The surface this nanobody covers is built mostly from strands and loops, with a spread of aromatic and methionine side chains and a few charged ones alongside. It belongs to a LytTR family transcriptional regulator from Alkaliphilus serpentinus. Every structure and binding effect we discuss is computed, and none has been measured.

Here is the target: MSAKKEASKAKAIRKYPVRDDENIILIDPSEIIYLMAMEGDVFVITEMGKYKSTDSLNSWENNLDKDHFFRCHRGYIVNIERVEKIVPWFNSAYNLKLKEGKESIPVSRGAMKRLKKLLRF

And here is the starting nanobody: QVQLQESGGGLVQAGGSLRLSCAASGTFFFVGTMGWYRQAPGKEREFVATIDDEGDTEYADSVKGRFTISRDNAKNTVYLQMNSLKPEDTAVYYCAVLAYFDGGDPTAKEYWGQGTQVTVSS

Modelled complex:
Amino acid sequence: MSAKKEASKAKAIRKYPVRDDENIILIDPSEIIYLMAMEGDVFVITEMGKYKSTDSLNSWENNLDKDHFFRCHRGYIVNIERVEKIVPWFNSAYNLKLKEGKESIPVSRGAMKRLKKLLRF
Amino acid sequence: QVQLQESGGGLVQAGGSLRLSCAASGTFFFVGTMGWYRQAPGKEREFVATIDDEGDTEYADSVKGRFTISRDNAKNTVYLQMNSLKPEDTAVYYCAVLAYFDGGDPTAKEYWGQGTQVTVSS
């Protein structure tokens, strides 16, 4: 009994449009590693590449699954499943290190309080 | 890549005030957390205060109520207003800055000032 159930699931929005030059690429949110704001633009970093979005970080935050995506800084949203560790600097500044080890994503102090509650530590 | 210009140290009598400042300049994407640490002779460097780029602050217990950290994001400058100074506040004060570079492969790096002497006489 798969066709009708799969069609019923297809009514839910499962992909997000982003830009690759002139093309619109539809991405699955599981492909997203993080989002960042840079000089008035929003970029979506995925396993396949870096794409531009016309939506604000606030819009993305409202539309993404809050169980998987976290606004860690005014300029960043991270996929929590992609975070390897939380690294302190200066005893009070925090960065997220991603699972492939190179990115240092900032965490604001206010966001850190929310992250501690979310991850129960 | 990042240069820190500290100022405001000196000699002051107990009960007096000083204001430290530290300006960051260079080729960064943005300046994140800025702060002040201090080291008295024969002691380890200790935390004094920090402020992040959203304005949230933290203070060491020993300075709460006496010291105020603030920043001017347009100038990438952090300030430490030190009031009600005590002889035990005598130390070299270091500016600390966490700078972030290029969003395409974002990295962060700590920068430390050369230090400025604060001496509080009784």
């Amino acid at each position: 009994m798969s066709a009708k159930k799969e069609a019923s699931k297809a009514k839910a929005i499962r992909k997000y449009p982003v830009r690759d030059d002139e093309n619109i690429i539809l991405i699955d949110p599981s492909e997203i590693i993080y989002l960042m704001a840079m000089e008035g633009d929003v970029f979506v970093i995925t396993e396949m590449g870096k794409y531009k979005s016309t939506d604000s970080l606030n819009s993305w935050e409202n539309n993404l699954d809050k169980d998987h995506f976290f606004r860690c800084h005014r300029g960043y949203i991270v996929n929590i499943e992609r975070v390897e560790k939380i690294v302190p600097w200066f005893n009070s500044a925090y960065n997220l290190k991603l699972k492939e080890g190179k990115e240092s994503i900032p965490v604001s102090r206010g966001a850190m309080k929310r992250l501690k509650k979310l991850l129960r530590f | 890549q990042v240069q820190l210009q500290e100022s405001g140290g000196g000699l002051v009598q107990a009960g007096g005030s000083l204001r430290l400042s530290c300006a960051a300049s260079g080729t960064f994407f943005f300046v994140g957390t800025m702060g002040w640490y201090r080291q008295a002779p024969g002691k380890e460097r200790e935390f004094v205060a920090t402020i992040d780029d959203e304005g949230d602050t933290e203070y060491a217990d020993s300075v709460k109520g006496r010291f105020t950290i603030s920043r001017d994001n347009a100038k990438n400058t952090v300030y430490l207003q030190m009031n009600s100074l005590k002889p035990e506040d005598t130390a070299v004060y270091y500016c600390a800055v966490l700078a972030y570079f290029d969003g395409g492969d974002p990295t962060a790096k700590e920068y430390w000032g050369q230090g400025t002497q604060v001496t509080v006489s009784s």

Numbering runs sequentially along each chain, with no antibody scheme. Substitutions are always in the binder, and each variant is made from the running best and compared with it.

We begin with D52E/D102F/P106N, and predicted affinity is higher. In CDR2, the longer E52 keeps a hydrogen bond to the backbone of target R109 and adds a salt bridge to its side chain. In CDR3, D102 only grazed target M38, whereas F102 rests on M36, M38 and K50, greasy company that suits a ring. N106 keeps the proline's backbone pairing with target S104 and adds a hydrogen bond to Y34. We can't divide the credit here, and all three go into the running best.

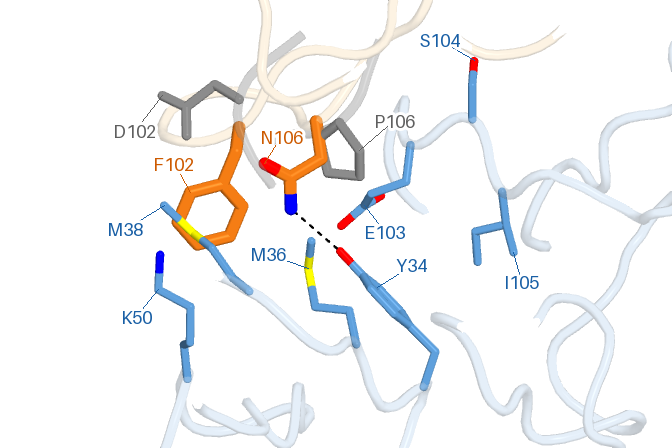
P106N and D102F near target Y34, M36, M38, K50 and S104, with old side chains gray, new ones orange and target residues blue. Throughout, dashed lines are the polar contacts of just the one model drawn; some don't hold up in repeat predictions, and the text doesn't count them.

Next, E58R/Y100K/T107N scores far below the running best. No reliable pose emerges, so we reason from the old contacts. Binder E58 formed a salt bridge with target R109, where an arginine would face its own charge. Binder Y100 lay against target N95, S104 and P106, and lysine has no ring to offer them. T107, which touched target K102, changes too.

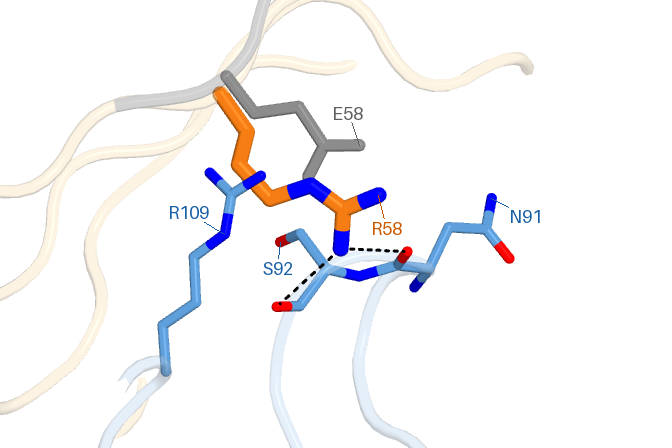
E58R beside target N91, S92 and R109.

L98G, in CDR3, leaves predicted affinity about the same. The leucine sat against target W89 and F90, which glycine hardly reaches. But binder Y100 and A108 now meet W89, perhaps making up the loss. The running best keeps its leucine.

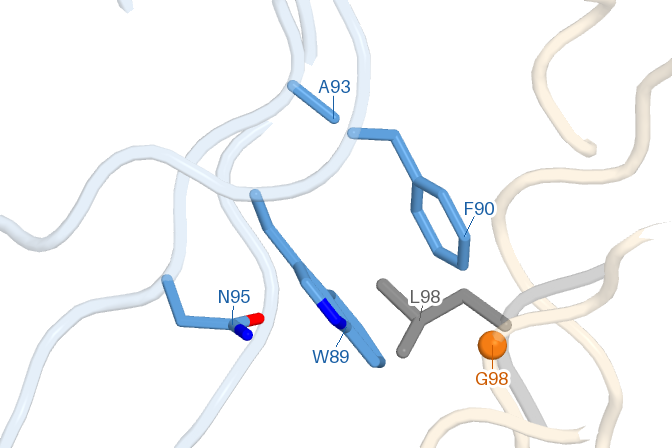
L98G with target W89, F90, A93 and N95.

With Y100F, the variant scores level with the running best. The hydrogen bond to target N95 goes, while the ring stays against N95, S104 and P106. So the hydroxyl appears dispensable, though the substitution isn't carried forward.

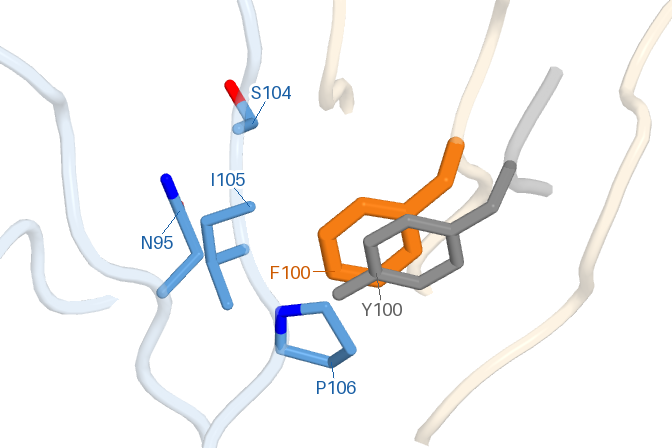
Y100F against target N95, S104, I105 and P106.

Now L98R/Y100S/A108T, which is predicted to bind far worse. The model can't place it with confidence. Arginine would bring a charge to target W89 and F90, serine removes the ring at binder position 100, and threonine adds bulk where alanine just brushed W89. Any of these could contribute.

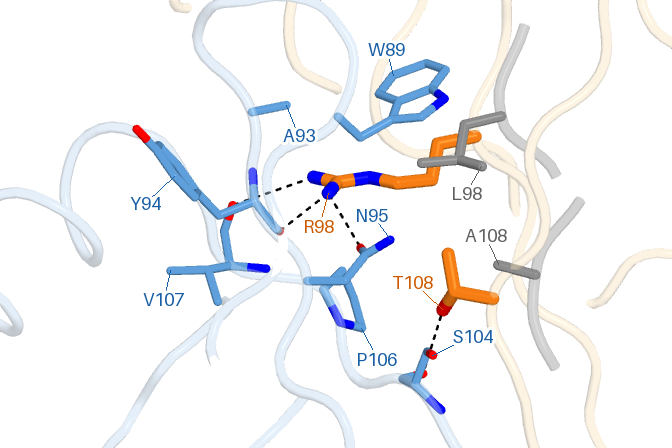
L98R and A108T near target W89, A93, N95 and S104.

For D53H/T57I/Y100K, predicted affinity is much lower, again without a dependable pose. Binder D53 hydrogen-bonded to target H73 and paired with R74, and histidine gives up that negative charge. T57 had little contact to lose. The ring at binder position 100 is missing once more, which makes it a suspect.

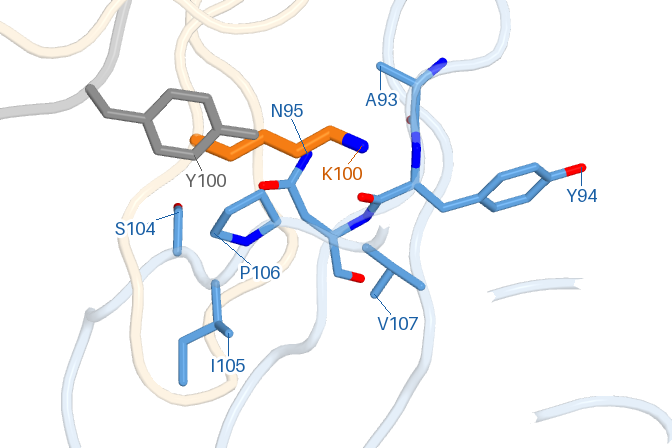
Y100K near target N95, S104 and P106, with the variant laid onto the earlier design's pose.

Then we have the reversion E52D, which is predicted to bind about as well as the running best. Aspartate loses the salt bridge to target R109 but keeps the backbone hydrogen bond, and binder E54 settles against target S108. Either acid seems to serve, suggesting that the first variant's gain came mainly from positions 102 and 106. E52 stays.

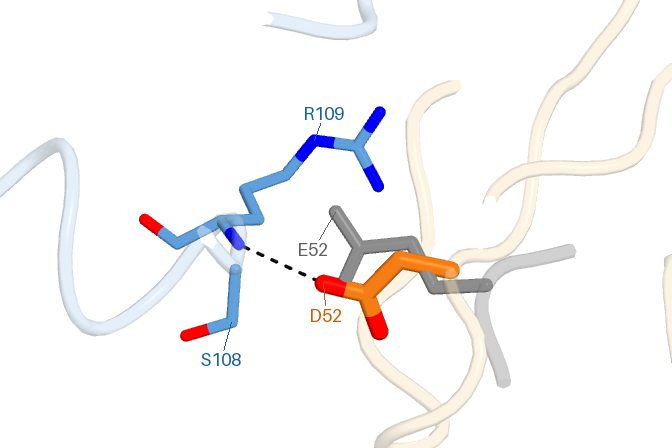
E52D beside target S108 and R109.

E52R/Y100F/F102Y scores well below the running best, a large drop. Binder R52 puts a positive charge next to target R109, replacing a salt bridge with likely repulsion. Y102 touches target M36 but no longer M38 or K50. Since Y100F was neutral alone, suspicion falls on the other two.

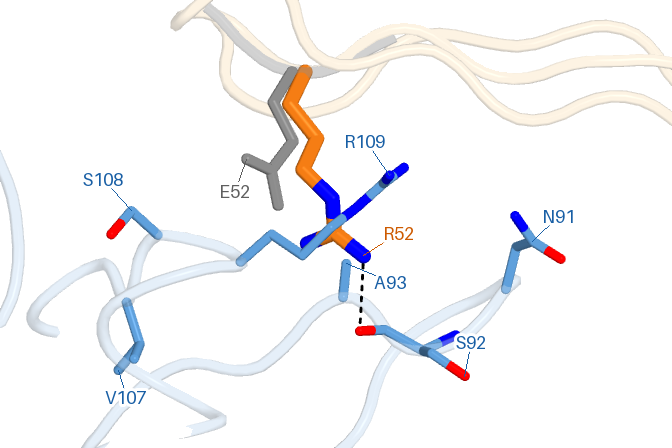
E52R among target S92, S108 and R109.

A96L makes no real difference to predicted affinity. Alanine already touches target F90, and leucine does the same without finding a new partner. The extra bulk seems merely tolerated, and the running best is unchanged.

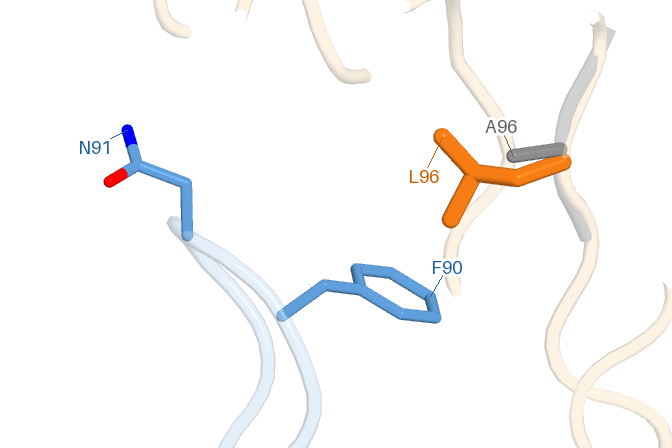
A96L next to target F90 and N91.

Take F29L/D53S/E54R next: predicted binding is far worse. With no trustworthy pose, we can only say what is removed. In CDR1, F29 covered target M36 and M38. In CDR2, D53 and E54 both engaged target R74, so losing both acids and placing an arginine there plausibly turns attraction into repulsion.

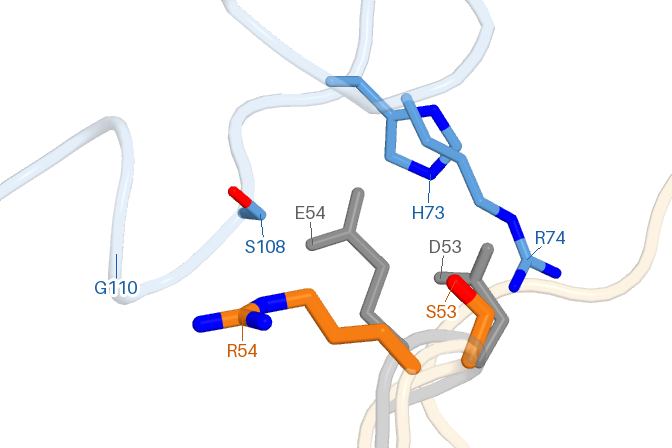
E54R and D53S near target H73, R74 and S108, with the variant laid onto the earlier design's pose.

D105I, in CDR3, scores above the running best and takes its place. The aspartate lay against target K102, while isoleucine lies against both K102 and E103. Next door, binder N106 gains hydrogen bonds to target Y76 and E103, although some CDR2 bonds to R109 are lost. Removing a negative charge near E103 probably helps this loop settle.

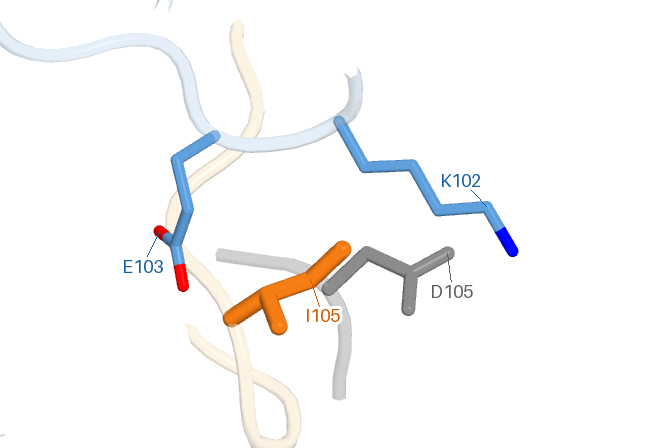
D105I alongside target K102 and E103.

From that design comes E58D/F102R/N106P, with much lower predicted affinity. The shorter D58 falls short of target R109, losing the salt bridge. R102 finds a salt bridge with target E39 but leaves M36. Proline at 106 keeps the backbone pairing, yet can't make asparagine's hydrogen bonds to target Y34 and Y76. The new charge pair apparently doesn't cover these losses.

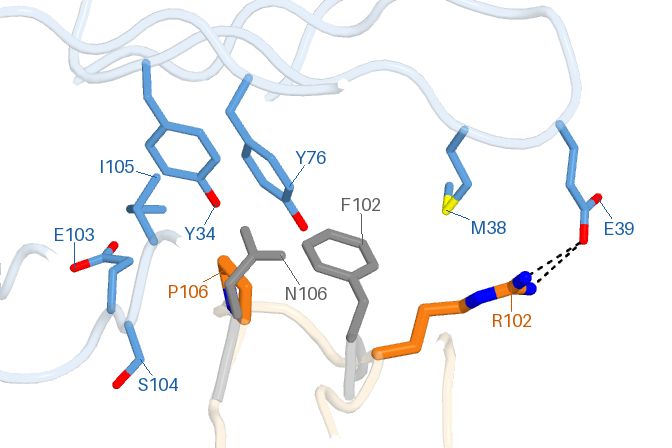
N106P and F102R with target Y34, M38, E39, Y76 and S104.

E58D/I105P/N106P is predicted to bind worse. The same bonds to target R109, Y34 and Y76 disappear, and P105 retains target E103 but lets go of K102. The drop is smaller than in the previous variant, which suggests that keeping binder F102 is worth something.

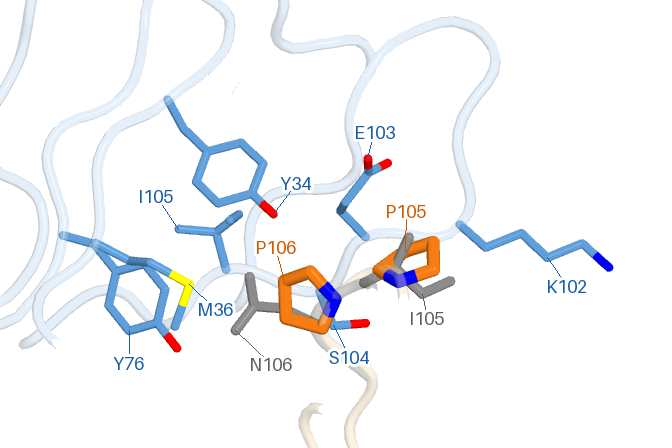
N106P and I105P near target Y34, Y76, K102, E103 and S104.

For L98I/Y100V/G104D, the prediction falls far below the running best. Binder I98 covers target W89 and F90 as leucine did, and D104 adds a backbone hydrogen bond to target K50. But V100 no longer reaches target N95 or P106, and binder N106 loses its bond to Y34. The missing ring is the likeliest cause, which would mean a small hydrophobic side chain isn't enough there.

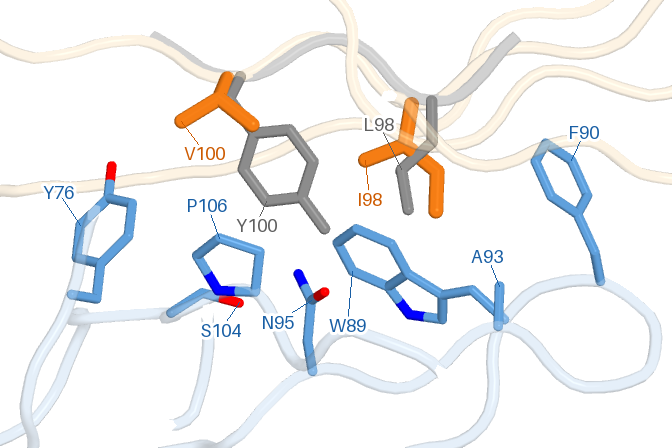
L98I and Y100V among target Y76, W89, F90, N95 and P106.

F29L/F30G/E58L is predicted to bind far worse, and yields no convincing pose. Both CDR1 rings go, F29 from target M36 and M38, and F30 from H73 and Y76. Leucine at 58 also can't pair with target R109. We can't tell which loss matters most.

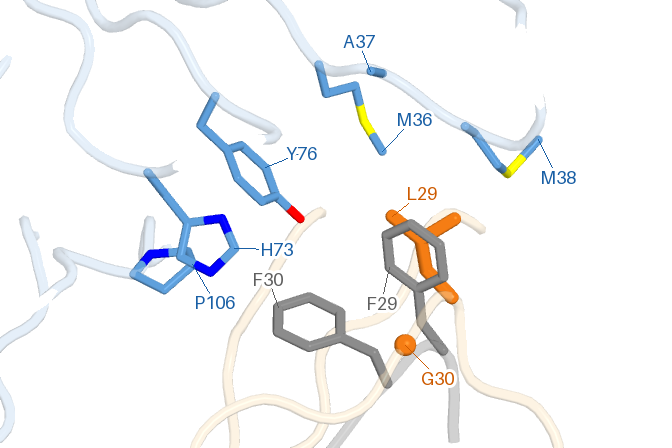
F29L and F30G beside target M36, M38, H73 and Y76.

With G32F/L98G/Y100F, predicted affinity is higher, and this becomes the running best. In CDR1, G32 had no stable contact, while F32 nestles among target H73, W89, P106 and S108. G98 largely withdraws from target W89 and F90, and F100 trades N95 for W89 and I105, keeping P106. L98G and Y100F were each neutral in an earlier design, so F32 is the likely driver, but it is never tested alone and may need the room that glycine leaves.

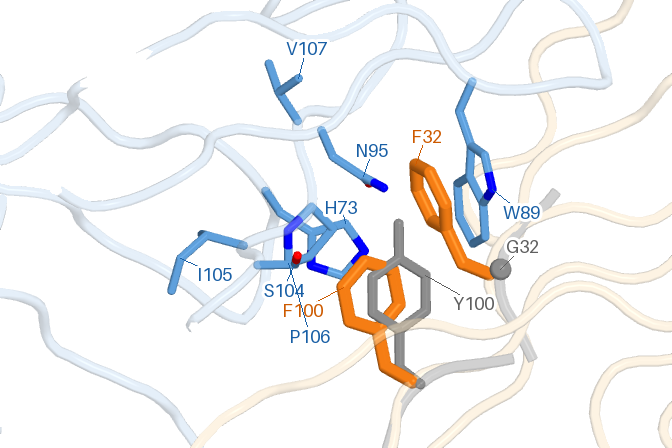
Y100F and G32F around target H73, W89, S104, I105 and P106.

That variant is the best overall. It carries G32F/D52E/L98G/Y100F/D102F/D105I/P106N, scores far above the starting nanobody, and has a confidently predicted interface.

Here is its sequence: QVQLQESGGGLVQAGGSLRLSCAASGTFFFVFTMGWYRQAPGKEREFVATIEDEGDTEYADSVKGRFTISRDNAKNTVYLQMNSLKPEDTAVYYCAVGAFFFGGINTAKEYWGQGTQVTVSS

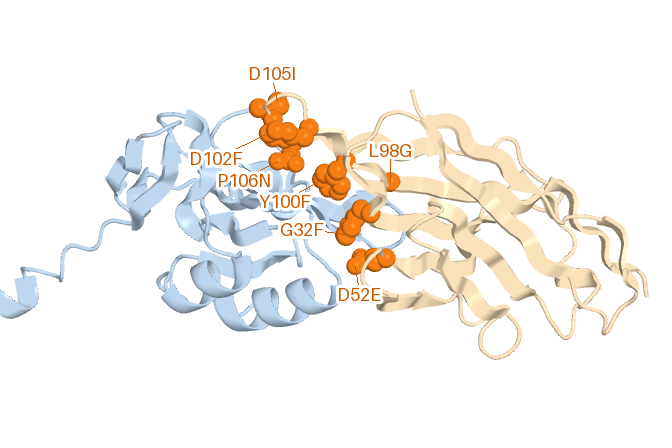
The whole final complex, with the target pale blue, the binder pale orange and side chains that differ from the start as orange spheres.

So what does this target want from a binder? The predictions favor aromatic rings across its hydrophobic surface: F29 and F102 on the target's methionines, F30 by H73 and Y76, F32 by W89 and P106, and either tyrosine or phenylalanine at position 100. They favor acids in CDR2 facing target R74 and R109, with either length at 52, aspartate at 53 and glutamate at 54 and 58. Along CDR3, they favor isoleucine over aspartate at 105, and asparagine at 106 to hydrogen-bond with the target's tyrosines. Positions 96 and 98 allow some variation in size.

And they argue against positive charge facing the target's arginines, shortening E58, proline at 106, and giving up the rings, above all at position 100. Most of these preferences come from substitutions made in groups, so treat them as inferences from predicted binding.